The starting design is a nanobody that has no settled placement on its target, a carrier domain-containing protein from Rhodanobacteraceae. Every structure and effect described here comes from computation, not measurement.

Target sequence: MTEPQSIDAIRDQVFAIIAKQAKIDVATIRNDSTLKDLGVASLDAIEVIFDIEEHFDIHFPDQGTNFDTDTVQHLIDAVVAAQAAGGEGGAQ

Starting nanobody: QLQLVESGGGLVQAGGSMRLSCAASGSYDFIYSGWHRQAPGKQRELVAAIFNEAIAYDDSVKGRFTISRDNTKNTVYLQMNSLKVEDTAVYYCARSSRDLKPRRYWGQGTQVTVSS

Residues are numbered sequentially along each chain, not by an antibody scheme. Each trial alters the current lead, the best binder so far, and is compared with it. CDR1, CDR2 and CDR3 are the binder's variable loops.

Trial 1, Arg98Tyr + Arg103Tyr, is in summary a predicted setback. Two positive CDR3 side chains become neutral aromatics. Losing charge may be unhelpful against an acidic target, but neither design is placed reliably enough for contacts to test that idea.

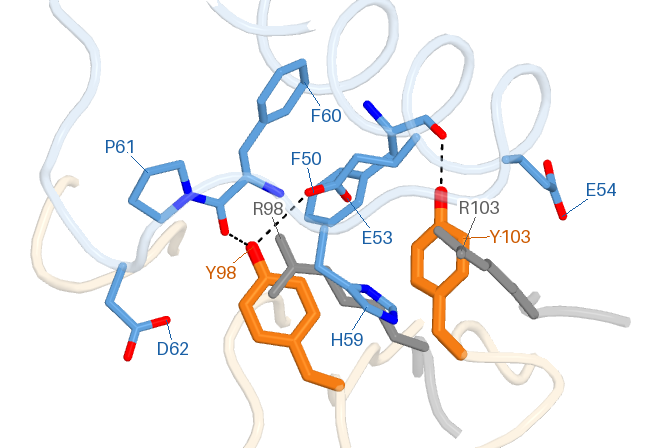
Arg98Tyr + Arg103Tyr, with old side chains in gray, new ones in orange, and target residues including Phe50, His59 and Asp62 in blue. Each close-up shows one of several predicted models, with close polar atoms joined by dashes; a bond that most other predictions lack is treated as absent in the text.

In trial 2, with Asn52Arg + Arg103Asn, the binder is expected to bind about as tightly as before. CDR2 gains an arginine and CDR3 loses one, preserving net charge. The placement stays uncertain, and the starting design remains the current lead.

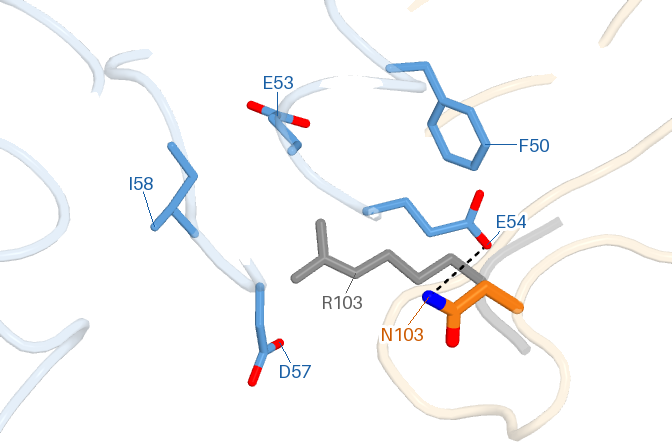
Arg103Asn, shown with target Phe50, Glu53, Glu54 and Asp57.

With Tyr32Trp in place for trial 3, predicted binding rises. A defined pose emerges, with this CDR1 tryptophan resting against Phe50 on a target helix. Its broad ring plausibly suits that exposed aromatic surface, although there are no reliable earlier contacts for comparison. This variant becomes the current lead.

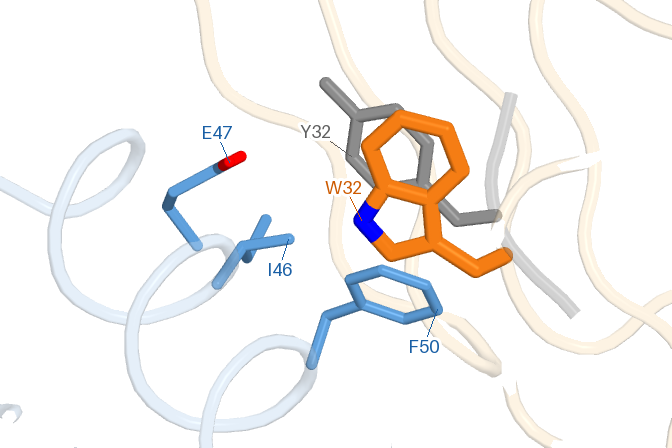
Tyr32Trp beside target Ile46, Glu47 and Phe50.

Modeling of trial 4 suggests that, upon Arg104Pro, the binder loses much of its affinity. The CDR3 arginine forms salt bridges with target Glu47 and Asp51 and lies against Phe50. Proline has neither the charge nor the reach, and it constrains the backbone, any of which could explain why the pose becomes uncertain.

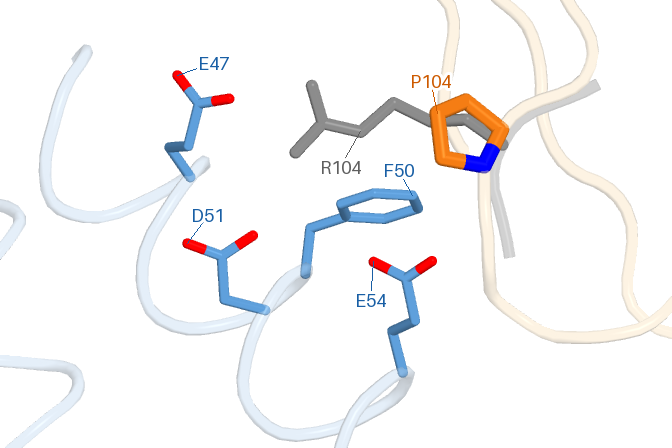
Arg104Pro with target Glu47, Phe50, Asp51 and Glu54.

Trial 5, Asn52His + Tyr57Phe, amounts to a predicted setback. Before these CDR2 changes, Asn52 rests against target Asp62 and Tyr57 grazes target Leu43. Afterward the binder cannot be placed reliably, and this pair alone does not show which substitution is responsible.

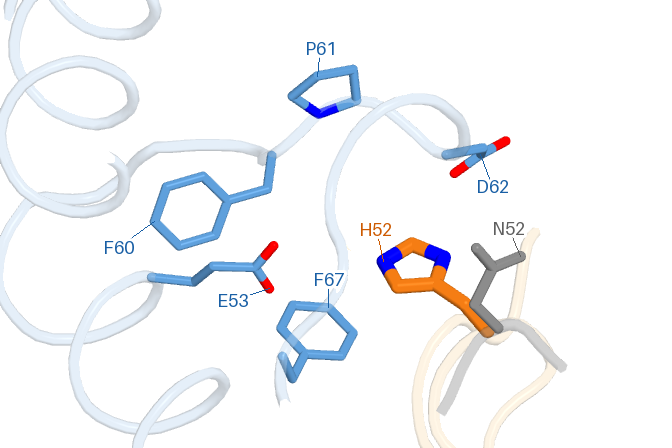
Asn52His with target Phe60, Pro61 and Asp62.

In trial 6, with Tyr57Phe alone, the binder is expected to bind about as tightly as the current lead. Either ring only brushes target Leu43, so the hydroxyl seems dispensable. Elsewhere, binder Phe51 gains contact with target Glu53. The result points to Asn52His, alone or through the pairing, as the likely problem in trial 5. Tyr57 stays.

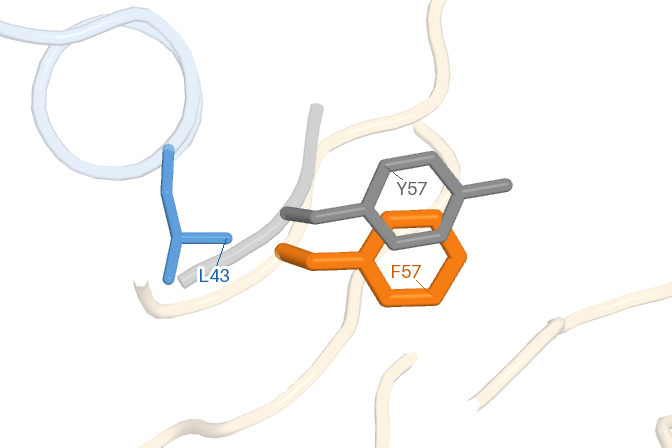
Tyr57Phe next to target Leu43.

With Ala54Met + Ala56Gly in place for trial 7, computed binding rises. In CDR2, Ala54 hardly reaches target Ile46, whereas methionine settles against Ile46 and Asp68. Binder Ala56 sits against target Ser42 and Leu43, while glycine only skims these and Ile46. Binder Trp32 also gains a hydrogen bond to target Glu47, and binder Arg104 loses its salt bridge to target Asp51.

Methionine may cover the hydrophobic patch better while glycine makes room beside the helix, but their contributions are not separated. Both pass into the current lead.

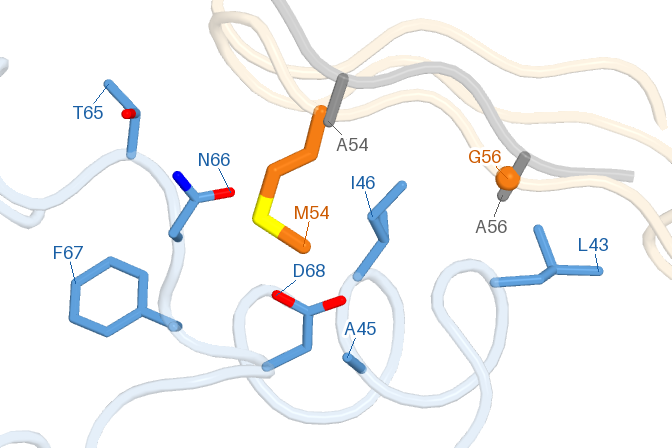
Ala54Met + Ala56Gly with target Leu43, Ile46, Phe67 and Asp68.

Modeling of trial 8 suggests that, upon Met54Phe, affinity drops sharply. The ring keeps contact with target Ile46 but trades Asp68 for Phe67. In CDR3, Arg98 shifts its packing from target Asp62 to His59, Leu100 loses a backbone hydrogen bond to target His59, and Pro102 leaves target Glu53. A rigid ring may fit less easily than flexible methionine, disturbing contacts well beyond its own.

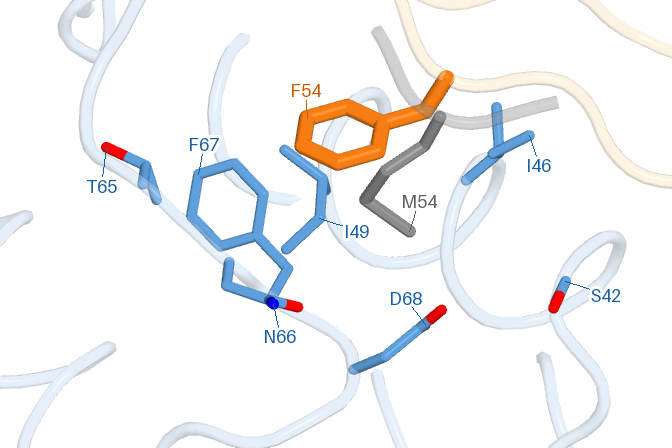
Met54Phe among target Ile46, Ile49, Phe67 and Asp68.

For trial 9, Ser97Tyr + Lys101Tyr, the prediction is a large setback. Both original CDR3 residues lightly touch target His59, and the lysine also brushes Asp57. Tyr97 finds no lasting partner, while Tyr101 meets target Phe50, Glu53 and His59 and hydrogen bonds to Glu53. Despite these and other gains, binder Ser96 leaves target Phe50, and binder Arg98 loses its hydrogen bond to the target Phe60 backbone and its packing against Asp62. The new contacts seem to displace more useful ones.

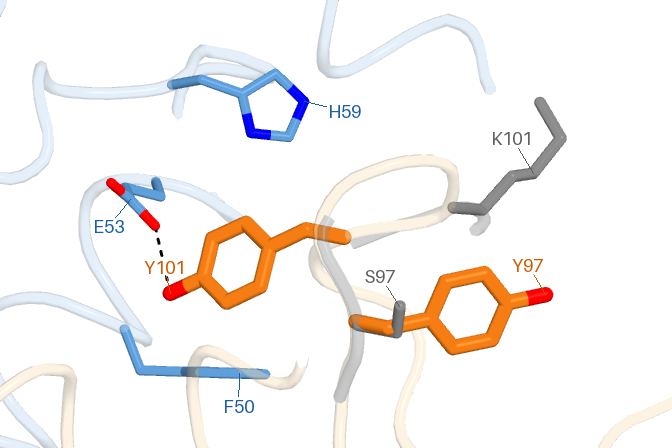
Ser97Tyr + Lys101Tyr with target Phe50, Glu53 and His59, the old binder overlaid on the new pose.

In trial 10, with Ile55Val, the binder is expected to hold on about as tightly. Both side chains make only glancing contact with target Ser42 and Ile46, so the extra carbon at this CDR2 position appears to matter little. The current lead keeps Ile55.

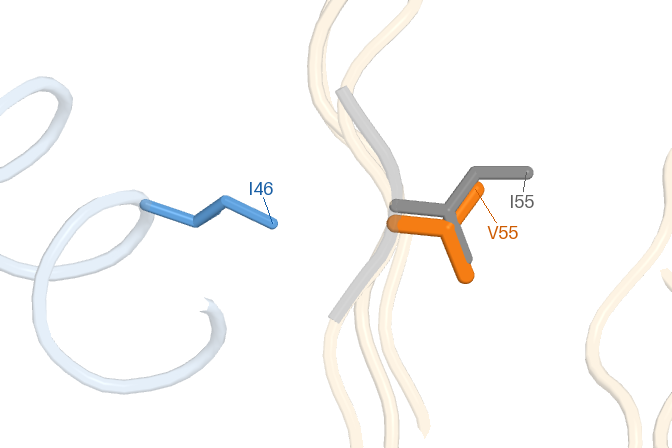
Ile55Val near target Ile46.

With Met54Ala + Pro102Asn in place for trial 11, predicted binding falls steeply. Alanine retains only a faint touch on target Ile46. In CDR3, Pro102 nestles among target Glu53, Glu54, Asp57, Ile58 and His59, where a helix runs into a loop. Asparagine instead meets Phe50 and hydrogen bonds to Glu53, and binder Leu100 loses its backbone bond to target His59. Both substitutions give up packing, so either could be costly.

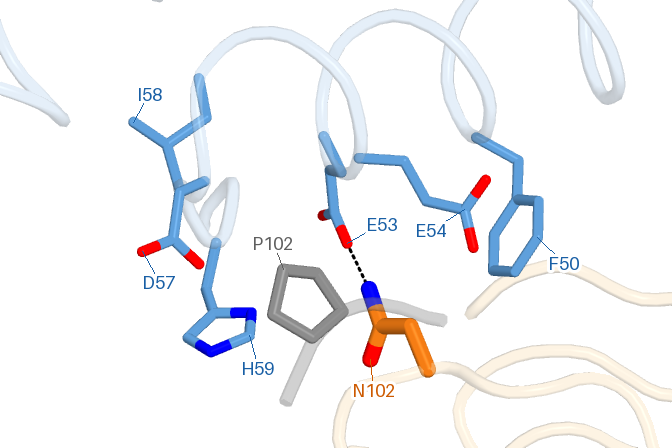
Pro102Asn with target Phe50, Glu53, Asp57 and His59.

Modeling of trial 12 suggests that, upon Ser96Trp, the binder loses a great deal of affinity. The small CDR3 serine fits against target Phe50. Tryptophan reaches Asp51 and Glu54 as well, but the pose shifts. New contacts form, including a salt bridge from binder Lys101 to target Asp57, while the hydrogen bonds from binder Trp32 to target Glu47 and from binder Leu100 to target His59 disappear. The original arrangement probably lacks room for such a large ring.

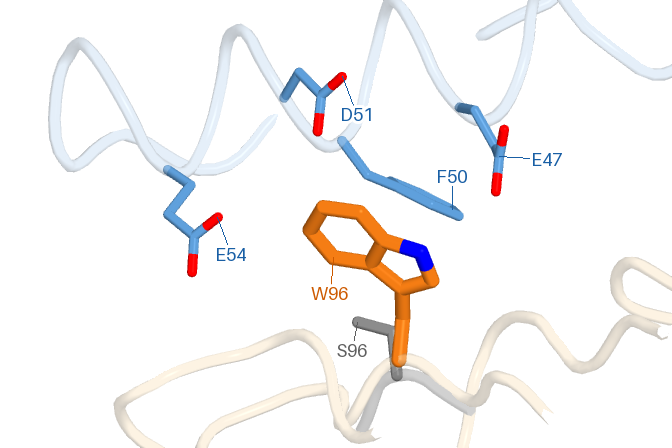
Ser96Trp with target Glu47, Phe50, Asp51 and Glu54, the old binder overlaid on the new pose.

Trial 13, Phe51Tyr, is in summary a predicted improvement. This CDR2 ring still lies across target Ile46, Ile49 and Glu53, and its new hydroxyl hydrogen bonds to Glu53. Tyrosine appears well matched to a hydrophobic patch with an acidic edge, adding a polar bond without sacrificing packing. Tyr51 joins the current lead.

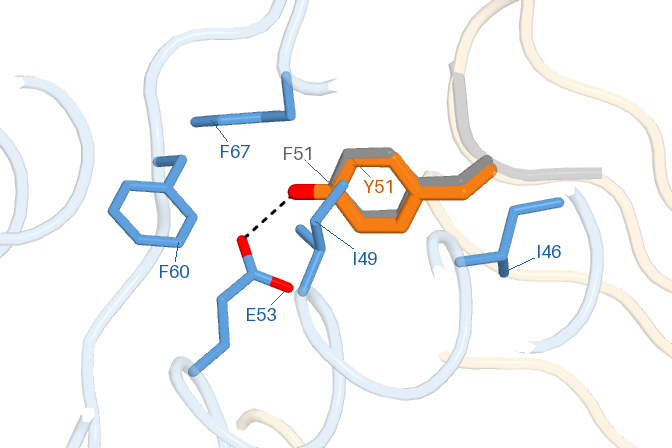
Phe51Tyr with target Ile46, Ile49 and Glu53.

In trial 14, with Trp32Ile + Gly56Val, the binder is expected to bind far less tightly. Isoleucine cannot reproduce the tryptophan's hydrogen bond to target Glu47 or its aromatic contact with Phe50. Valine adds bulk where glycine skims target Ser42, Leu43 and Ile46. No dependable pose remains, and either change could be the cause.

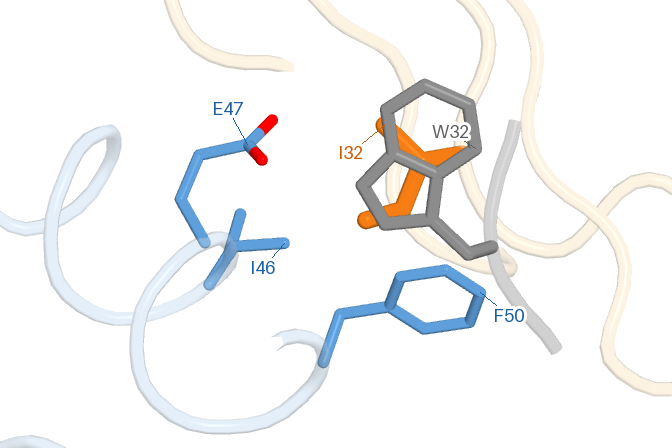
Trp32Ile beside target Ile46, Glu47 and Phe50.

With Arg104Lys in place for trial 15, modeled binding falls sharply. Lysine keeps the charge but loses the salt bridge to target Glu47 and scarcely reaches Phe50. Binder Arg103 gains hydrogen bonds to target Ile58 and His59, while binder Leu100 and Pro102 lose contacts. Together with the proline result, this suggests that the site depends on arginine's length and flat, branched tip, and that charge alone is insufficient.

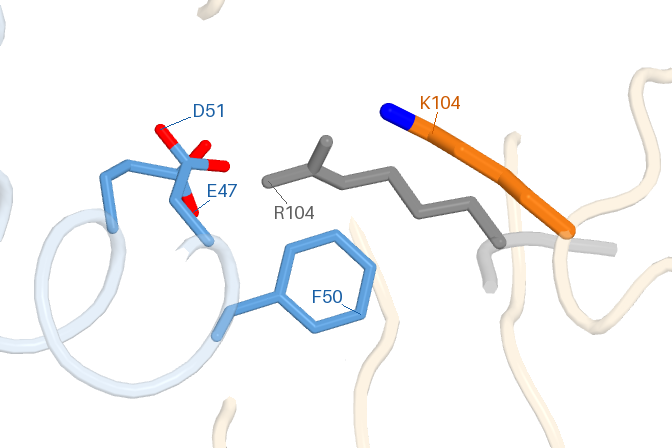
Arg104Lys with target Glu47, Phe50 and Asp51.

Modeling of trial 16 suggests that, upon Gly56Leu, much of the affinity is lost. Glycine lies just within reach of target Ser42, Leu43 and Ile46, and with leucine the binder has no clear placement. Crowding against the helix is a likely reason. It fits the series: alanine allows a defined pose, whereas the variants carrying valine or leucine have none.

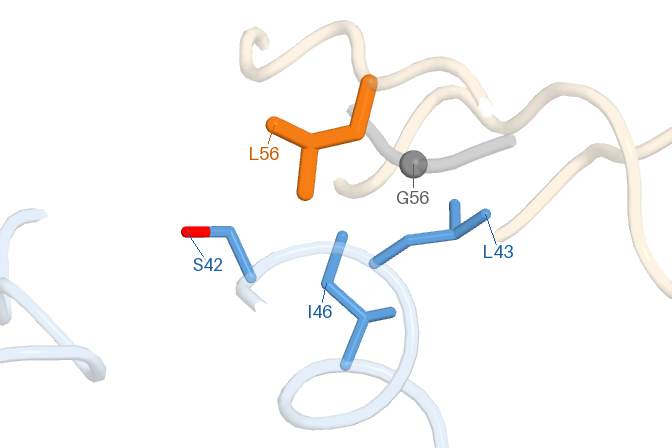
Gly56Leu with target Ser42, Leu43 and Ile46.

Trial 17, Tyr57Val + Arg98Trp, comes out as a predicted setback. Binder position 57 keeps its faint contact with target Leu43. Arg98 hydrogen bonds through its backbone to target His59, bonds to the backbones of Phe60 and Pro61, and forms a salt bridge with Asp62. Tryptophan covers the same loop without any of these polar links. That loss is the likelier cause, though neither substitution is tested alone.

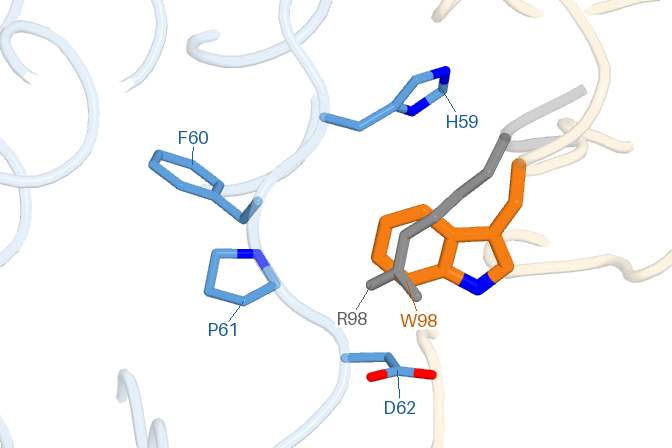
Arg98Trp along target His59, Phe60, Pro61 and Asp62.

In trial 18, with Trp32Tyr, the binder is expected to bind about as tightly as the current lead. Tyrosine preserves the hydrogen bond to target Glu47 and the contact with Phe50, and also reaches Ile46. Binder Ala49 and Tyr51 gain contacts with target Ile46 and Phe50 respectively, and binder Arg104 regains its salt bridge to target Asp51. Tryptophan's advantage in trial 3 thus seems to depend on context, perhaps fading once CDR2 helps hold the pose. Trp32 stays.

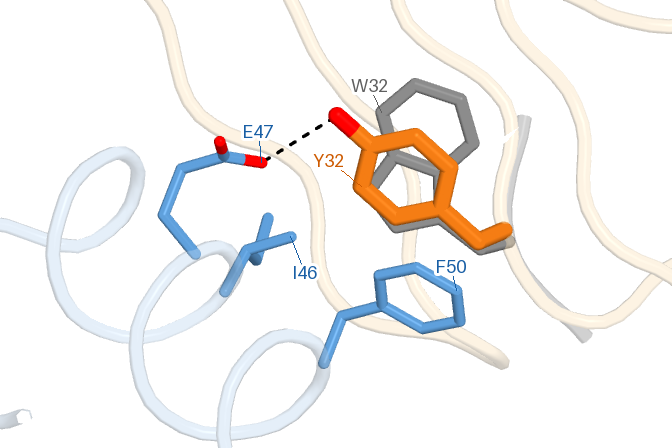
Trp32Tyr beside target Ile46, Glu47 and Phe50.

The best design overall is that of trial 13, carrying Tyr32Trp + Phe51Tyr + Ala54Met + Ala56Gly. It is predicted to bind far better than the start, with moderate confidence in the modeled interface.

Final nanobody: QLQLVESGGGLVQAGGSMRLSCAASGSYDFIWSGWHRQAPGKQRELVAAIYNEMIGYDDSVKGRFTISRDNTKNTVYLQMNSLKVEDTAVYYCARSSRDLKPRRYWGQGTQVTVSS

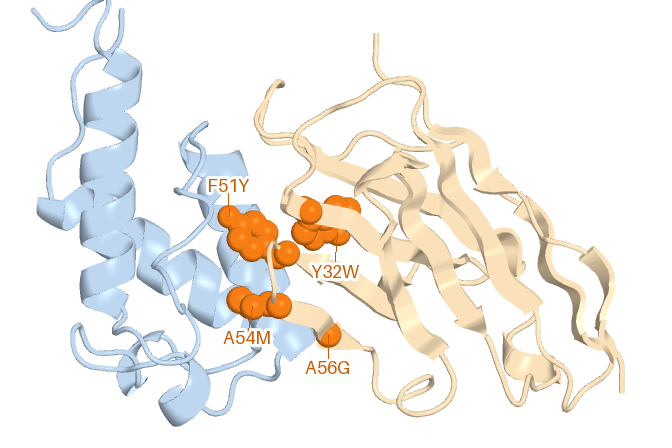
The whole final complex, with the target in pale blue, the binder in pale orange and side chains that differ from the start as orange spheres.

The predictions favor a binder that covers the target's helical patch of Ile46, Ile49 and Phe50 while bonding to the acids around it. That means tryptophan or tyrosine at binder position 32, meeting target Phe50 and Glu47, and tyrosine at 51, reaching target Glu53. Flexible methionine suits position 54, where it lies against target Ile46 and Ile49 in the final model. Framework Leu46 of the binder adds contact with target Leu43 and Glu47, though no trial tests it.

In CDR3, the predictions favor arginine at 104 for target Glu47 and Phe50. With less direct evidence, they favor arginine at 98 along the target loop from His59 to Asp62, and proline at 102 at the end of the helix. Binder Lys101 pairs with target Asp57, and the backbone bond from binder Leu100 to target His59 looks worth preserving, since several large predicted losses coincide with its disappearance.

Binder positions 55 and 57 tolerate the conservative changes tried, while 56 and 96 are best kept small. The predictions argue against bulk at those two tight positions, phenylalanine at 54, lysine or proline at 104, and new contacts that come at the expense of CDR3's hydrogen bonds to the target loop.